Antibody mutations against a cyanobacterial FHA domain

An arginine in a target loop, met by a cluster of acidic antibody side chains, is the most distinctive residue of this site. The target is an FHA domain-containing protein from unclassified Cyanobacteriota, and the binder is an antibody Fv. Every structure and change in binding here comes from computation, not experiment.

Target sequence: MITVTLLHPTQPVTVQTWSFDTKLTIAIGRATENDVVIYSPVVSRHHVEIQFTQTYWNLVNLGTNGTYIDGKLIQEISVTDGLIVRLARTGPRIQIYLDRPVETTPPLTLADWYNPPFGEGVTVSFEQ

Starting design: VH: QVQLQQSGTELKKPGASVKISCKATGYTSTDYYMEWIKQRPGHGLEWIGEIYLESGNANYNENFKGKATFTANTSSNTVYMQLSSLTSEDSAVYYCARDDLKTDVVYWGQGTLVTVSA VL: DIVMTQSQKFMSTSVGDRVSVTCKASQNIKGLLAWYQEKPGQSPKTLIYSATNRFSGVPDRFTGSASGTDFTLTITNVQSEDLAEYFCQQLLSIPLTFGGGTKLEIK

This is the structural model for those sequences.
């Protein structure tokens, strides 16, 4: 089981959570055909892929705008439980959990989501 | 207001190394990149690379790998760039610039002149 | 690498004129562009961030605009103190490349 969470840009809260029990490849990007869809203009249509390699999970960058961990541009990395990944240099962060129950924080108001510093932001749709 | 203070002018011989400091003062956090930029007359501005202050992790322009090395002291909001194996091509003004991930605003240091001559 | 092109290396104008400095990106940079002013003997200073936003303290005669991959810094009512070199920089993807610069001269 692998869980992907989208982190709020300015608050210590989870915005949205995706859980996958049986998939061995998780596609993440702006395009709607991804398993995890992130609506941000700086996120590539196909940005990262998380792949199970028989013994561990591997994260591979596919995005032209890059993928960053603690400020370092990466192409490929072994996933550890709780790994935080930034999609594009100034883009949204996701956090990856291995073999954990899913927990979600109720969505904040739309105003809370659109109050980042000027010129920054992640647009997230809240589904009814 | 954020201000960046760089170390002073350096005069060096070919083959030496030099280390330039850049200290950020004002409203300070460690959630930013310090950029390094080279300026030579007639060559415009070249991005050397950046260091993420909170982690000390750095990303380098391929053209400067092996030439430039960044380090940071997060407790003092100070970053350093070392240039190795100096040649006349390294004679330039070097700028640090702070790039806040939240605002996209860039603040420039005053520049450090490095002169390499025999 | 994203190439930033400032096709005019030199421009000459007179006090009171309107002048436009152009910068073209080789690909979409999602509006992540800064304009800098470098006056003789001084370090660069930010004029515009995020393509269109004037930095604090910058006179309103400086305006940034964008259309696709084409970016423009417009200076209206040019003053003698606007004698400088102007640079664009993209901030989307490393290496964070600069335009070649445009030197503005005042007749």
């Amino acid at each position: 089981m692998i869980t992907v969470t989208l982190l709020h840009p300015t608050q210590p809260v989870t915005v949205q959570t995706w859980s996958f029990d049986t998939k061995l490849t998780i596609a993440i990007g702006r395009a709607t055909e991804n398993d995890v869809v992130i609506y941000s203009p700086v996120v590539s249509r196909h940005h990262v892929e998380i792949q199970f390699t028989q013994t561990y999970w591997n994260l591979v960058n596919l995005g032209t705008n890059g993928t960053y961990i603690d400020g370092k541009l990466i192409q490929e990395i072994s996933v550890t439980d709780g790994l935080i990944v930034r999609l594009a240099r100034t883009g949204p962060r996701i956090q990856i959990y291995l073999d954990r129950p899913v927990e979600t924080t109720p969505p904040l108001t739309l105003a809370d989501w659109y109050n980042p510093p000027f010129g920054e932001g992640v647009t997230v749709s809240f589904e009814q | 207001q954020v201000q960046l203070q760089q170390s002073g002018t350096e005069l060096k011989k070919p083959g030496a190394s030099v280390k330039i400091s850049c200290k950020a003062t004002g409203y300070t956090s460690t959630d930013y990149y310090m950029e390094w930029i080279k300026q030579r007359p007639g060559h415009g501005l070249e991005w050397i690379g950046e260091i993420y202050l909170e982690s000390g992790n750095a990303n380098y322009n391929e053209n400067f790998k092996g030439k430039a090395t960044f380090t940071a002291n997060t407790s003092s909001n100070t970053v350093y760039m070392q240039l190795s194996s100096l040649t006349s091509e390294d004679s330039a003004v070097y700028y640090c610039a702070r790039d806040d991930l939240k605002t996209d605003v860039v603040y420039w240091g005053q520049g450090t002149l490095v002169t390499v001559s025999a | 690498d994203i190439v930033m092109t400032q096709s005019q290396k030199f421009m000459s104008t007179s006090v009171g004129d309107r002048v436009s400095v152009t910068c073209k990106a080789s690909q979409n940079i999602k509006g992540l562009l800064a304009w800098y002013q470098e006056k003789p003997g001084q370090s660069p200073k930010t004029l515009i961030y995020s393509a269109t936003n004037r930095f604090s303290g910058v006179p309103d005669r400086f305006t940034g605009s964008a259309s696709g991959t084409d970016f423009t810094l417009t200076i209206t009512n040019v003053q003698s103190e606007d004698l400088a070199e102007y640079f664009c920089q993209q901030l989307l993807s490393i290496p964070l490349t600069f335009g070649g610069g445009t030197k503005l001269e005042i007749k």

HC and LC mark the antibody's heavy and light chains, each numbered sequentially; unmarked residues are the target's. Initially, HC Glu35, Glu50 and Asp99 form salt bridges with that arginine, Arg89. CDR-H2 follows the loop from Asp70 to Leu73, while the light chain reaches Pro41, Val42 and Asn65.

1. Problem: HC Tyr33 hydrogen-bonds to the Gly71 backbone and rests against Gly71 and Arg89, HC Ala58 bonds to Lys72 through its backbone, and HC Thr103 grazes Glu120. Estimate whether HC Y33L+A58G+T103Q improves, impairs or maintains binding. Solution: It likely impairs it greatly. The antibody shifts, HC Gly58 keeps its bond, and HC Gln103 touches nothing steadily. HC Leu33 only brushes Arg89, suggesting that tyrosine's ring and hydroxyl are missed.

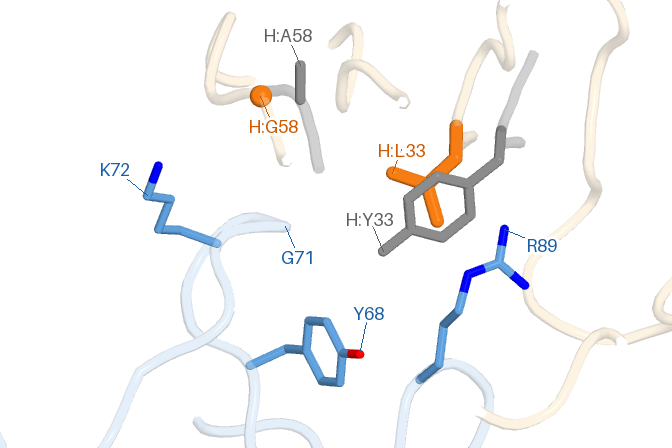
HC Y33L+A58G near Gly71, Lys72 and Arg89, with old side chains gray, new ones orange and target residues blue. Here and below, any dashes link polar atoms that lie close in one sampled model; only those that persist from model to model count as bonds in the text.

2. Problem: HC Tyr52 lies against Asp70 and Gly71, HC Asp100 has no lasting contact, and LC Ser93 grazes Thr64. Does HC Y52N+D100Y + LC S93Q leave predicted affinity intact? Solution: No, it drops sharply, and no reliable binding arrangement emerges. Losing the ring over Gly71 is one possible cause.

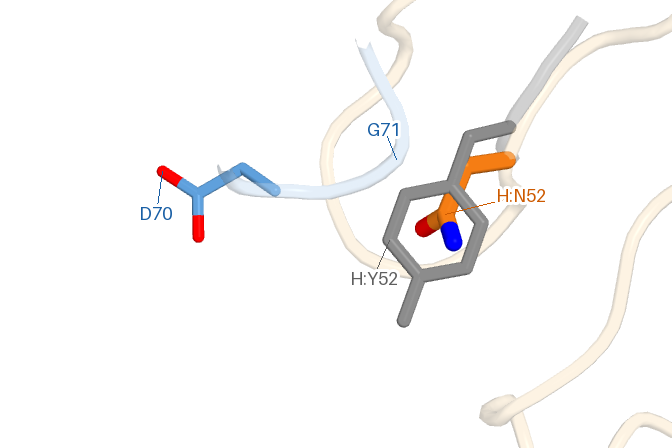
HC Y52N beside Asp70 and Gly71.

3. Problem: HC Tyr52 covers Asp70 and Gly71, HC Asp104 brushes Thr90, and LC Leu96 presses against Arg89. Does HC Y52F+D104E + LC L96A compromise binding relative to the best design so far? Solution: Yes, it is predicted to. HC Phe52 preserves the packing, but HC Glu104 and LC Ala96 lose touch. Alanine is probably too short to support Arg89.

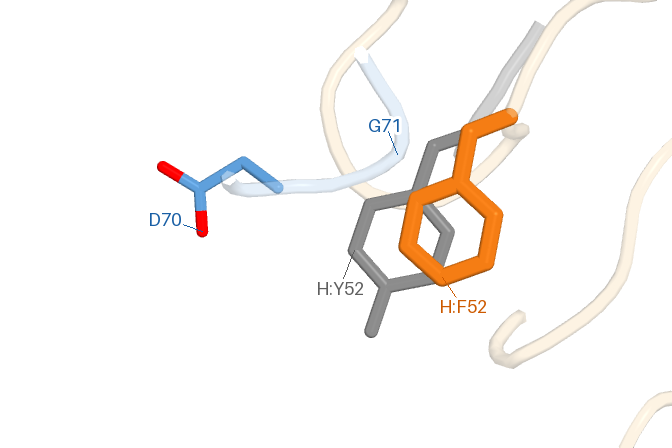
HC Y52F beside Asp70 and Gly71.

4. Problem: HC Leu101 grazes Arg89 and Thr90. Estimate the effect of HC Y52L+L101A, which also replaces the ring over Asp70 and Gly71. Solution: It likely impairs binding greatly. The antibody repositions, HC Leu52 still meets both residues, and HC Ala101 skims only Thr90. A branched side chain may fit exposed backbone less well than a flat ring.

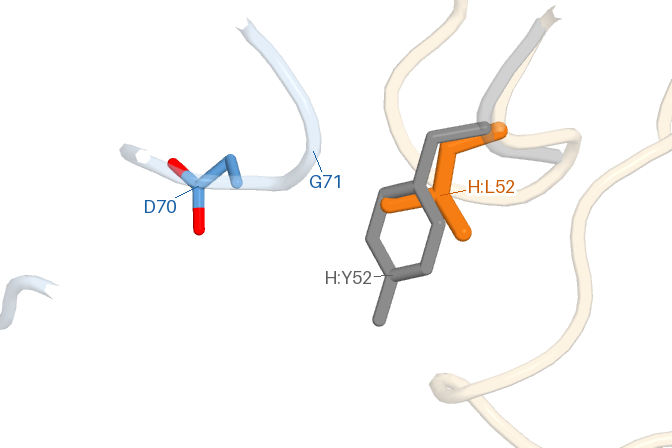
HC Y52L beside Asp70 and Gly71.

5. Problem: HC Asp99 pairs with Arg89, and LC Leu32 brushes Val42 and Thr90. Does HC D99H + LC L32E leave predicted affinity intact? Solution: It actually increases, and this mutant becomes the best design so far. HC His99 hydrogen-bonds to Arg89, while LC Glu32 contacts and hydrogen-bonds to Thr90. As the antibody resettles, HC Asp31 gains a salt bridge with Arg86, and the LC Leu91 backbone bonds to Arg89. These polar contacts plausibly outweigh the lost charge pair, though neither mutation is tested alone.

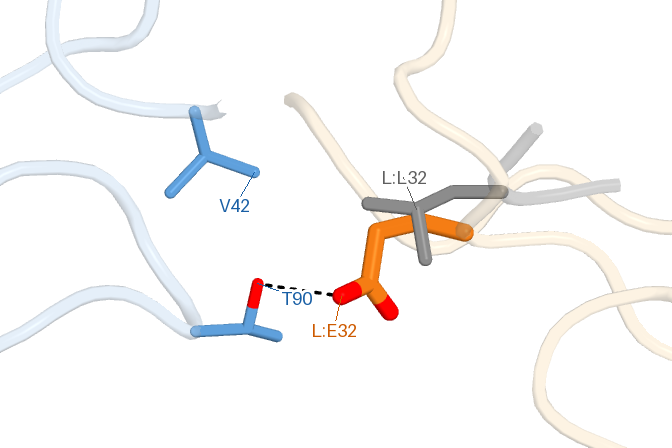
LC L32E near Val42 and Thr90.

6. Problem: HC Asp31 pairs with Arg86, HC Tyr52 covers Asp70 and Gly71, and the LC Leu91 backbone bonds to Arg89. Does HC D31E+Y52Q + LC L91I compromise predicted binding? Solution: Yes, severely, leaving no trustworthy model of the complex. Glutamate retains the charge, so its extra length or the other mutations may be responsible.

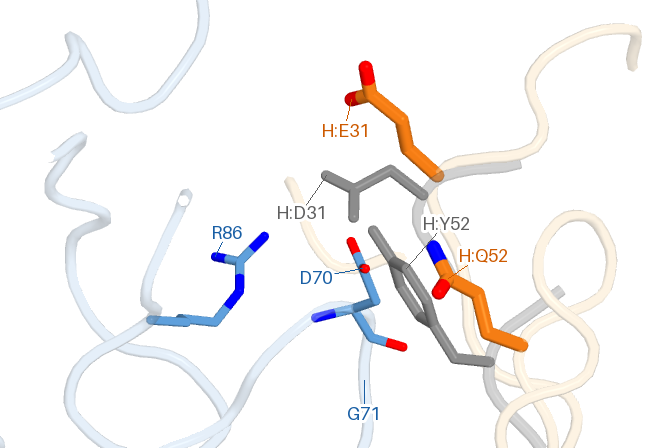
HC D31E+Y52Q overlaid on the earlier pose, with Asp70, Gly71 and Arg86.

7. Problem: HC Asp31 pairs with Arg86, and HC Leu101 skims Arg86, Arg89 and Thr90. Estimate how HC D31Y+L101D affects binding. Solution: It likely impairs it greatly, and the antibody cannot be placed with confidence. Tyrosine cannot form the salt bridge, and an acid near the arginines apparently fails to compensate.

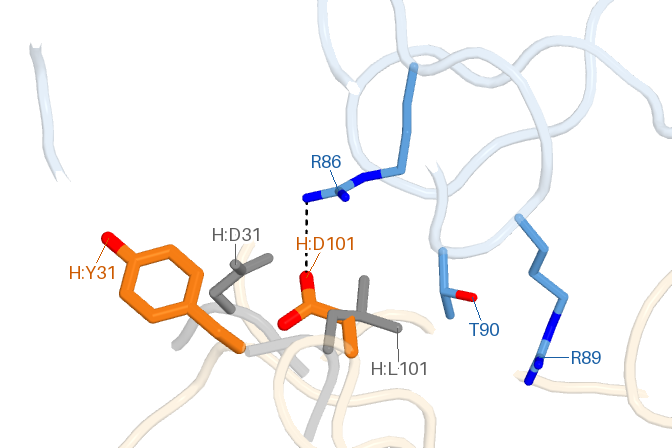
HC D31Y+L101D near Arg86, Arg89 and Thr90.

8. Problem: HC Tyr52 lies over Asp70 and Gly71, and HC Leu101 brushes Arg86, Arg89 and Thr90. Does HC Y52N+L101D leave predicted affinity intact? Solution: No, it falls steeply, with no dependable arrangement. Both mutations swap a sizeable side chain for a short polar one, and their effects cannot be separated.

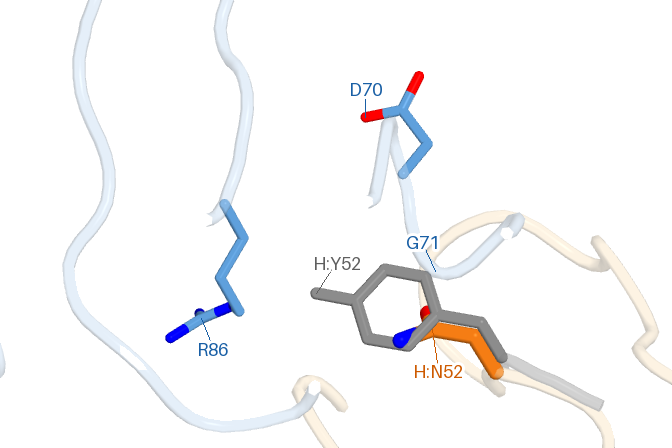
HC Y52N near Asp70, Gly71 and Arg86.

9. Problem: The LC Leu91 backbone bonds to Arg89, and LC Leu92 nestles against Val42 and Asn65. Does LC L91I+L92W compromise predicted binding? Solution: Yes, it does. LC Ile91 loses the bond, and LC Trp92 keeps only Asn65. LC Lys30 leaves Pro41 and Val42, LC Glu32 trades packing at Thr90 for Val42, and HC Leu101 settles against Thr90. Added bulk or altered branching may disturb the light chain's fit.

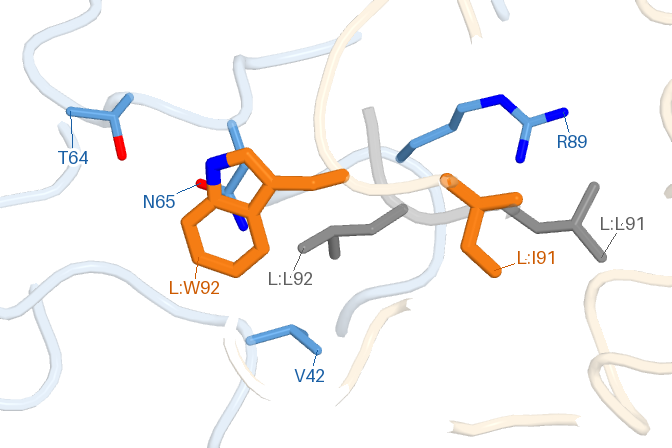
LC L91I+L92W near Val42, Asn65 and Arg89.

10. Problem: Estimate the effect of HC D31E+Y52H, which changes the partner of Arg86 and the ring over Asp70 and Gly71. Solution: It likely impairs binding greatly, and no credible complex is modelled. Histidine's smaller, more polar ring may be inadequate, or the longer acid may fit poorly.

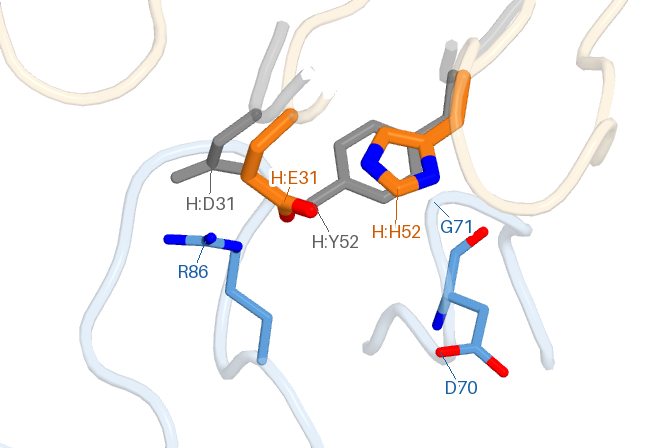
HC D31E+Y52H overlaid on the earlier pose, with Asp70, Gly71 and Arg86.

11. Problem: HC Asn57 bonds to the Asp70 backbone and touches Lys72, LC Lys30 meets Pro41 and Val42 near the like-charged Arg30, and LC Phe55 has no lasting contact. Does HC N57Y + LC K30Y+F55N leave predicted affinity intact? Solution: No, it drops. The antibody moves, LC Tyr30 adds Asn65, and CDR-H3 gains packing at Thr10, Arg86 and Thr90. However, HC Tyr57 loses the Asp70 bond, HC Ala58 and Asn59 lose bonds to Lys72 and Leu73 respectively, and LC Ile94 leaves Leu73. Loosening this loop probably outweighs the gains.

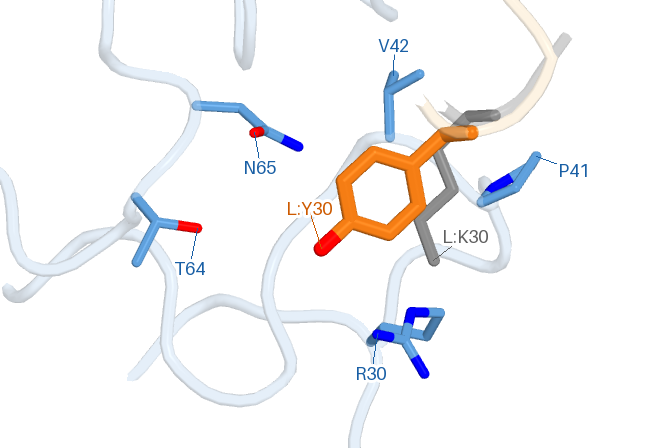
LC K30Y near Arg30, Pro41, Val42 and Asn65.

12. Problem: HC Tyr33 bonds to Gly71 and flanks Arg89, which the LC Leu91 backbone and LC Leu96 also contact. Does HC Y33D + LC L91M+L96Y compromise predicted binding? Solution: Yes, heavily, with no reliable placement. Reshaping so much of the arginine's enclosure may cost more than another acid can repay.

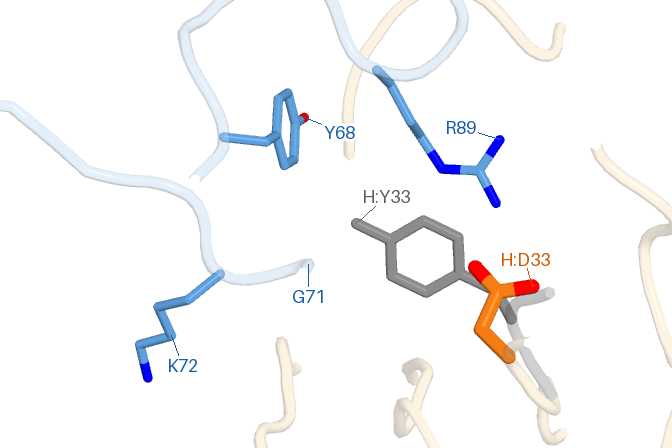
HC Y33D overlaid on the earlier pose, with Gly71 and Arg89.

13. Problem: HC Tyr52 covers Asp70 and Gly71, the HC Ala58 backbone bonds to Lys72, and HC His99 bonds to Arg89. Estimate how HC Y52H+A58Y+H99W affects binding. Solution: It likely impairs it greatly, and the modelled arrangement is unreliable. Tryptophan could crowd Arg89, but the other mutations may contribute.

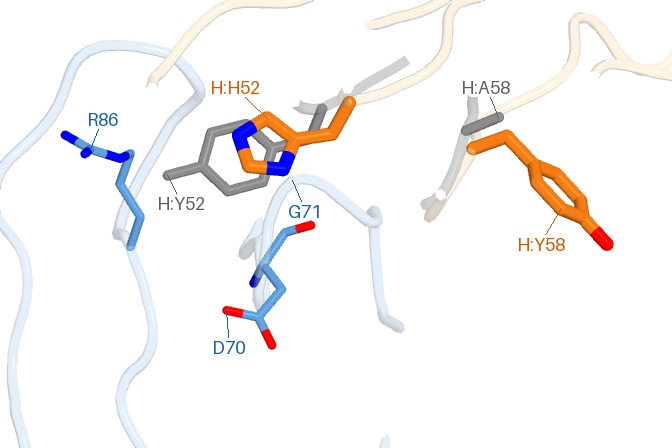
HC Y52H+A58Y with Asp70, Gly71 and Arg86.

14. Problem: HC Ser55 bonds to the Asp70 backbone, the HC Ala58 backbone to Lys72, and LC Glu32 to Thr90. Does HC S55K+A58D + LC E32S leave predicted affinity intact? Solution: No, it drops. HC Asp58 keeps its bond and adds a salt bridge with Lys72, but HC Lys55 merely leans on Asp70 and LC Ser32 loses contact. The new charge pair apparently cannot offset those losses.

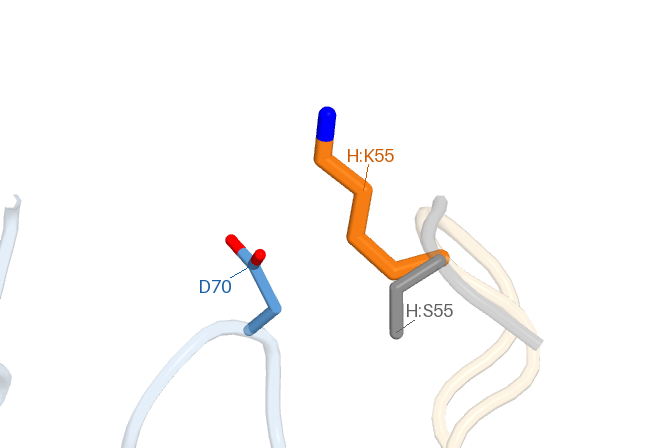
HC S55K beside Asp70.

15. Problem: HC Glu50 and the LC Leu91 backbone hold Arg89, while HC Tyr52 covers Asp70 and Gly71. Does HC E50D+Y52K + LC L91I compromise predicted binding? Solution: Yes, badly. HC Asp50 retains the salt bridge, HC Lys52 retains the packing, and CDR-H3 gains contact with Thr10 and Thr90. Yet LC Ile91 loses its bond to Arg89 and HC Tyr33 its bond to Gly71, which may explain the decline.

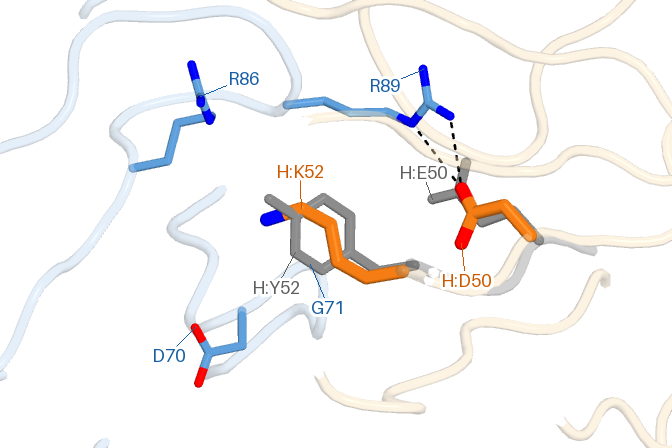
HC E50D+Y52K near Asp70, Gly71 and Arg89.

16. Problem: The HC Ala58 backbone bonds to Lys72, LC Ser93 grazes Thr64, and LC Ile94 touches Leu73. Estimate the effect of HC A58S + LC S93N+I94L. Solution: It likely improves binding, and this mutant becomes the best design so far. HC Ser58 keeps the bond, LC Asn93 brushes Thr64, Asn65 and Gly66, and LC Leu94 reaches Tyr68 as well as Leu73. Fuller hydrophobic coverage is a plausible reason.

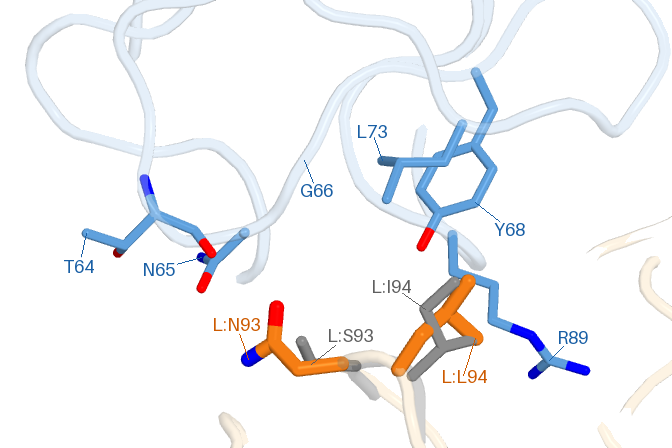
LC S93N+I94L near Thr64, Asn65, Tyr68 and Leu73.

17. Problem: LC Lys30 meets Pro41 and Val42 close to Arg30, while HC Tyr32 and LC Gly31 have no lasting contacts. Does HC Y32D + LC K30V+G31V leave predicted affinity intact? Solution: It actually increases, and these mutations are kept. LC Val30 preserves the nonpolar contacts without the positive charge, probably easing repulsion. LC Asn93 gains a hydrogen bond to Asn65, while LC Glu32 loses its bond to Thr90. HC Asp32 and LC Val31 stay clear of the target, so contacts do not explain any part they play.

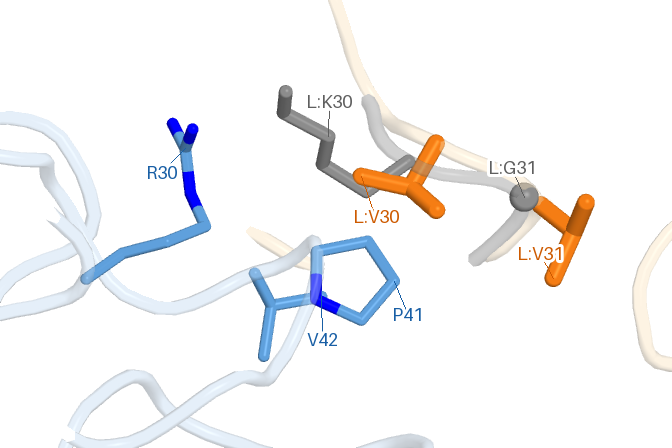
LC K30V+G31V near Arg30, Pro41 and Val42.

The best design overall carries HC Y32D+A58S+D99H and LC K30V+G31V+L32E+S93N+I94L. It is predicted to bind far better than the start, with a confidently modelled interface.

Final design: VH: QVQLQQSGTELKKPGASVKISCKATGYTSTDDYMEWIKQRPGHGLEWIGEIYLESGNSNYNENFKGKATFTANTSSNTVYMQLSSLTSEDSAVYYCARHDLKTDVVYWGQGTLVTVSA VL: DIVMTQSQKFMSTSVGDRVSVTCKASQNIVVELAWYQEKPGQSPKTLIYSATNRFSGVPDRFTGSASGTDFTLTITNVQSEDLAEYFCQQLLNLPLTFGGGTKLEIK

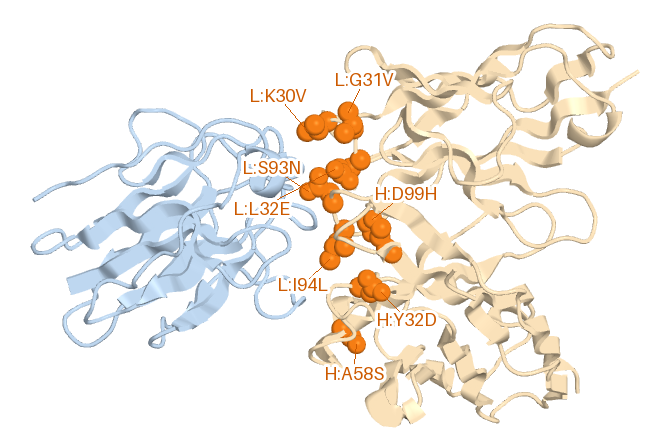
The final complex, with the target pale blue, the antibody pale orange and changed side chains as orange spheres.

The predictions favor enclosing Arg89 with acids at HC 35 and 50, histidine at HC 99, the LC Leu91 backbone, and packing from HC Tyr33 and LC Leu96. Arg86 suits aspartate at HC 31. Along Asp70 to Leu73, they favor tyrosines at HC 33 and 52 and compact polar side chains at HC 55, 57 and 59 that bond to the target's backbone. Modest hydrophobic residues at LC 30, 92 and 94 suit Pro41, Val42, Tyr68 and Leu73, with LC Asn93 facing Asn65 and LC Glu32 against Thr90.

The predictions disfavor replacing either tyrosine, putting isoleucine at LC 91, adding bulk at LC 92, giving up the CDR-H2 hydrogen bonds and, more tentatively, placing positive charge near Arg30. Every mutant combines mutations, so each single-position preference remains an inference.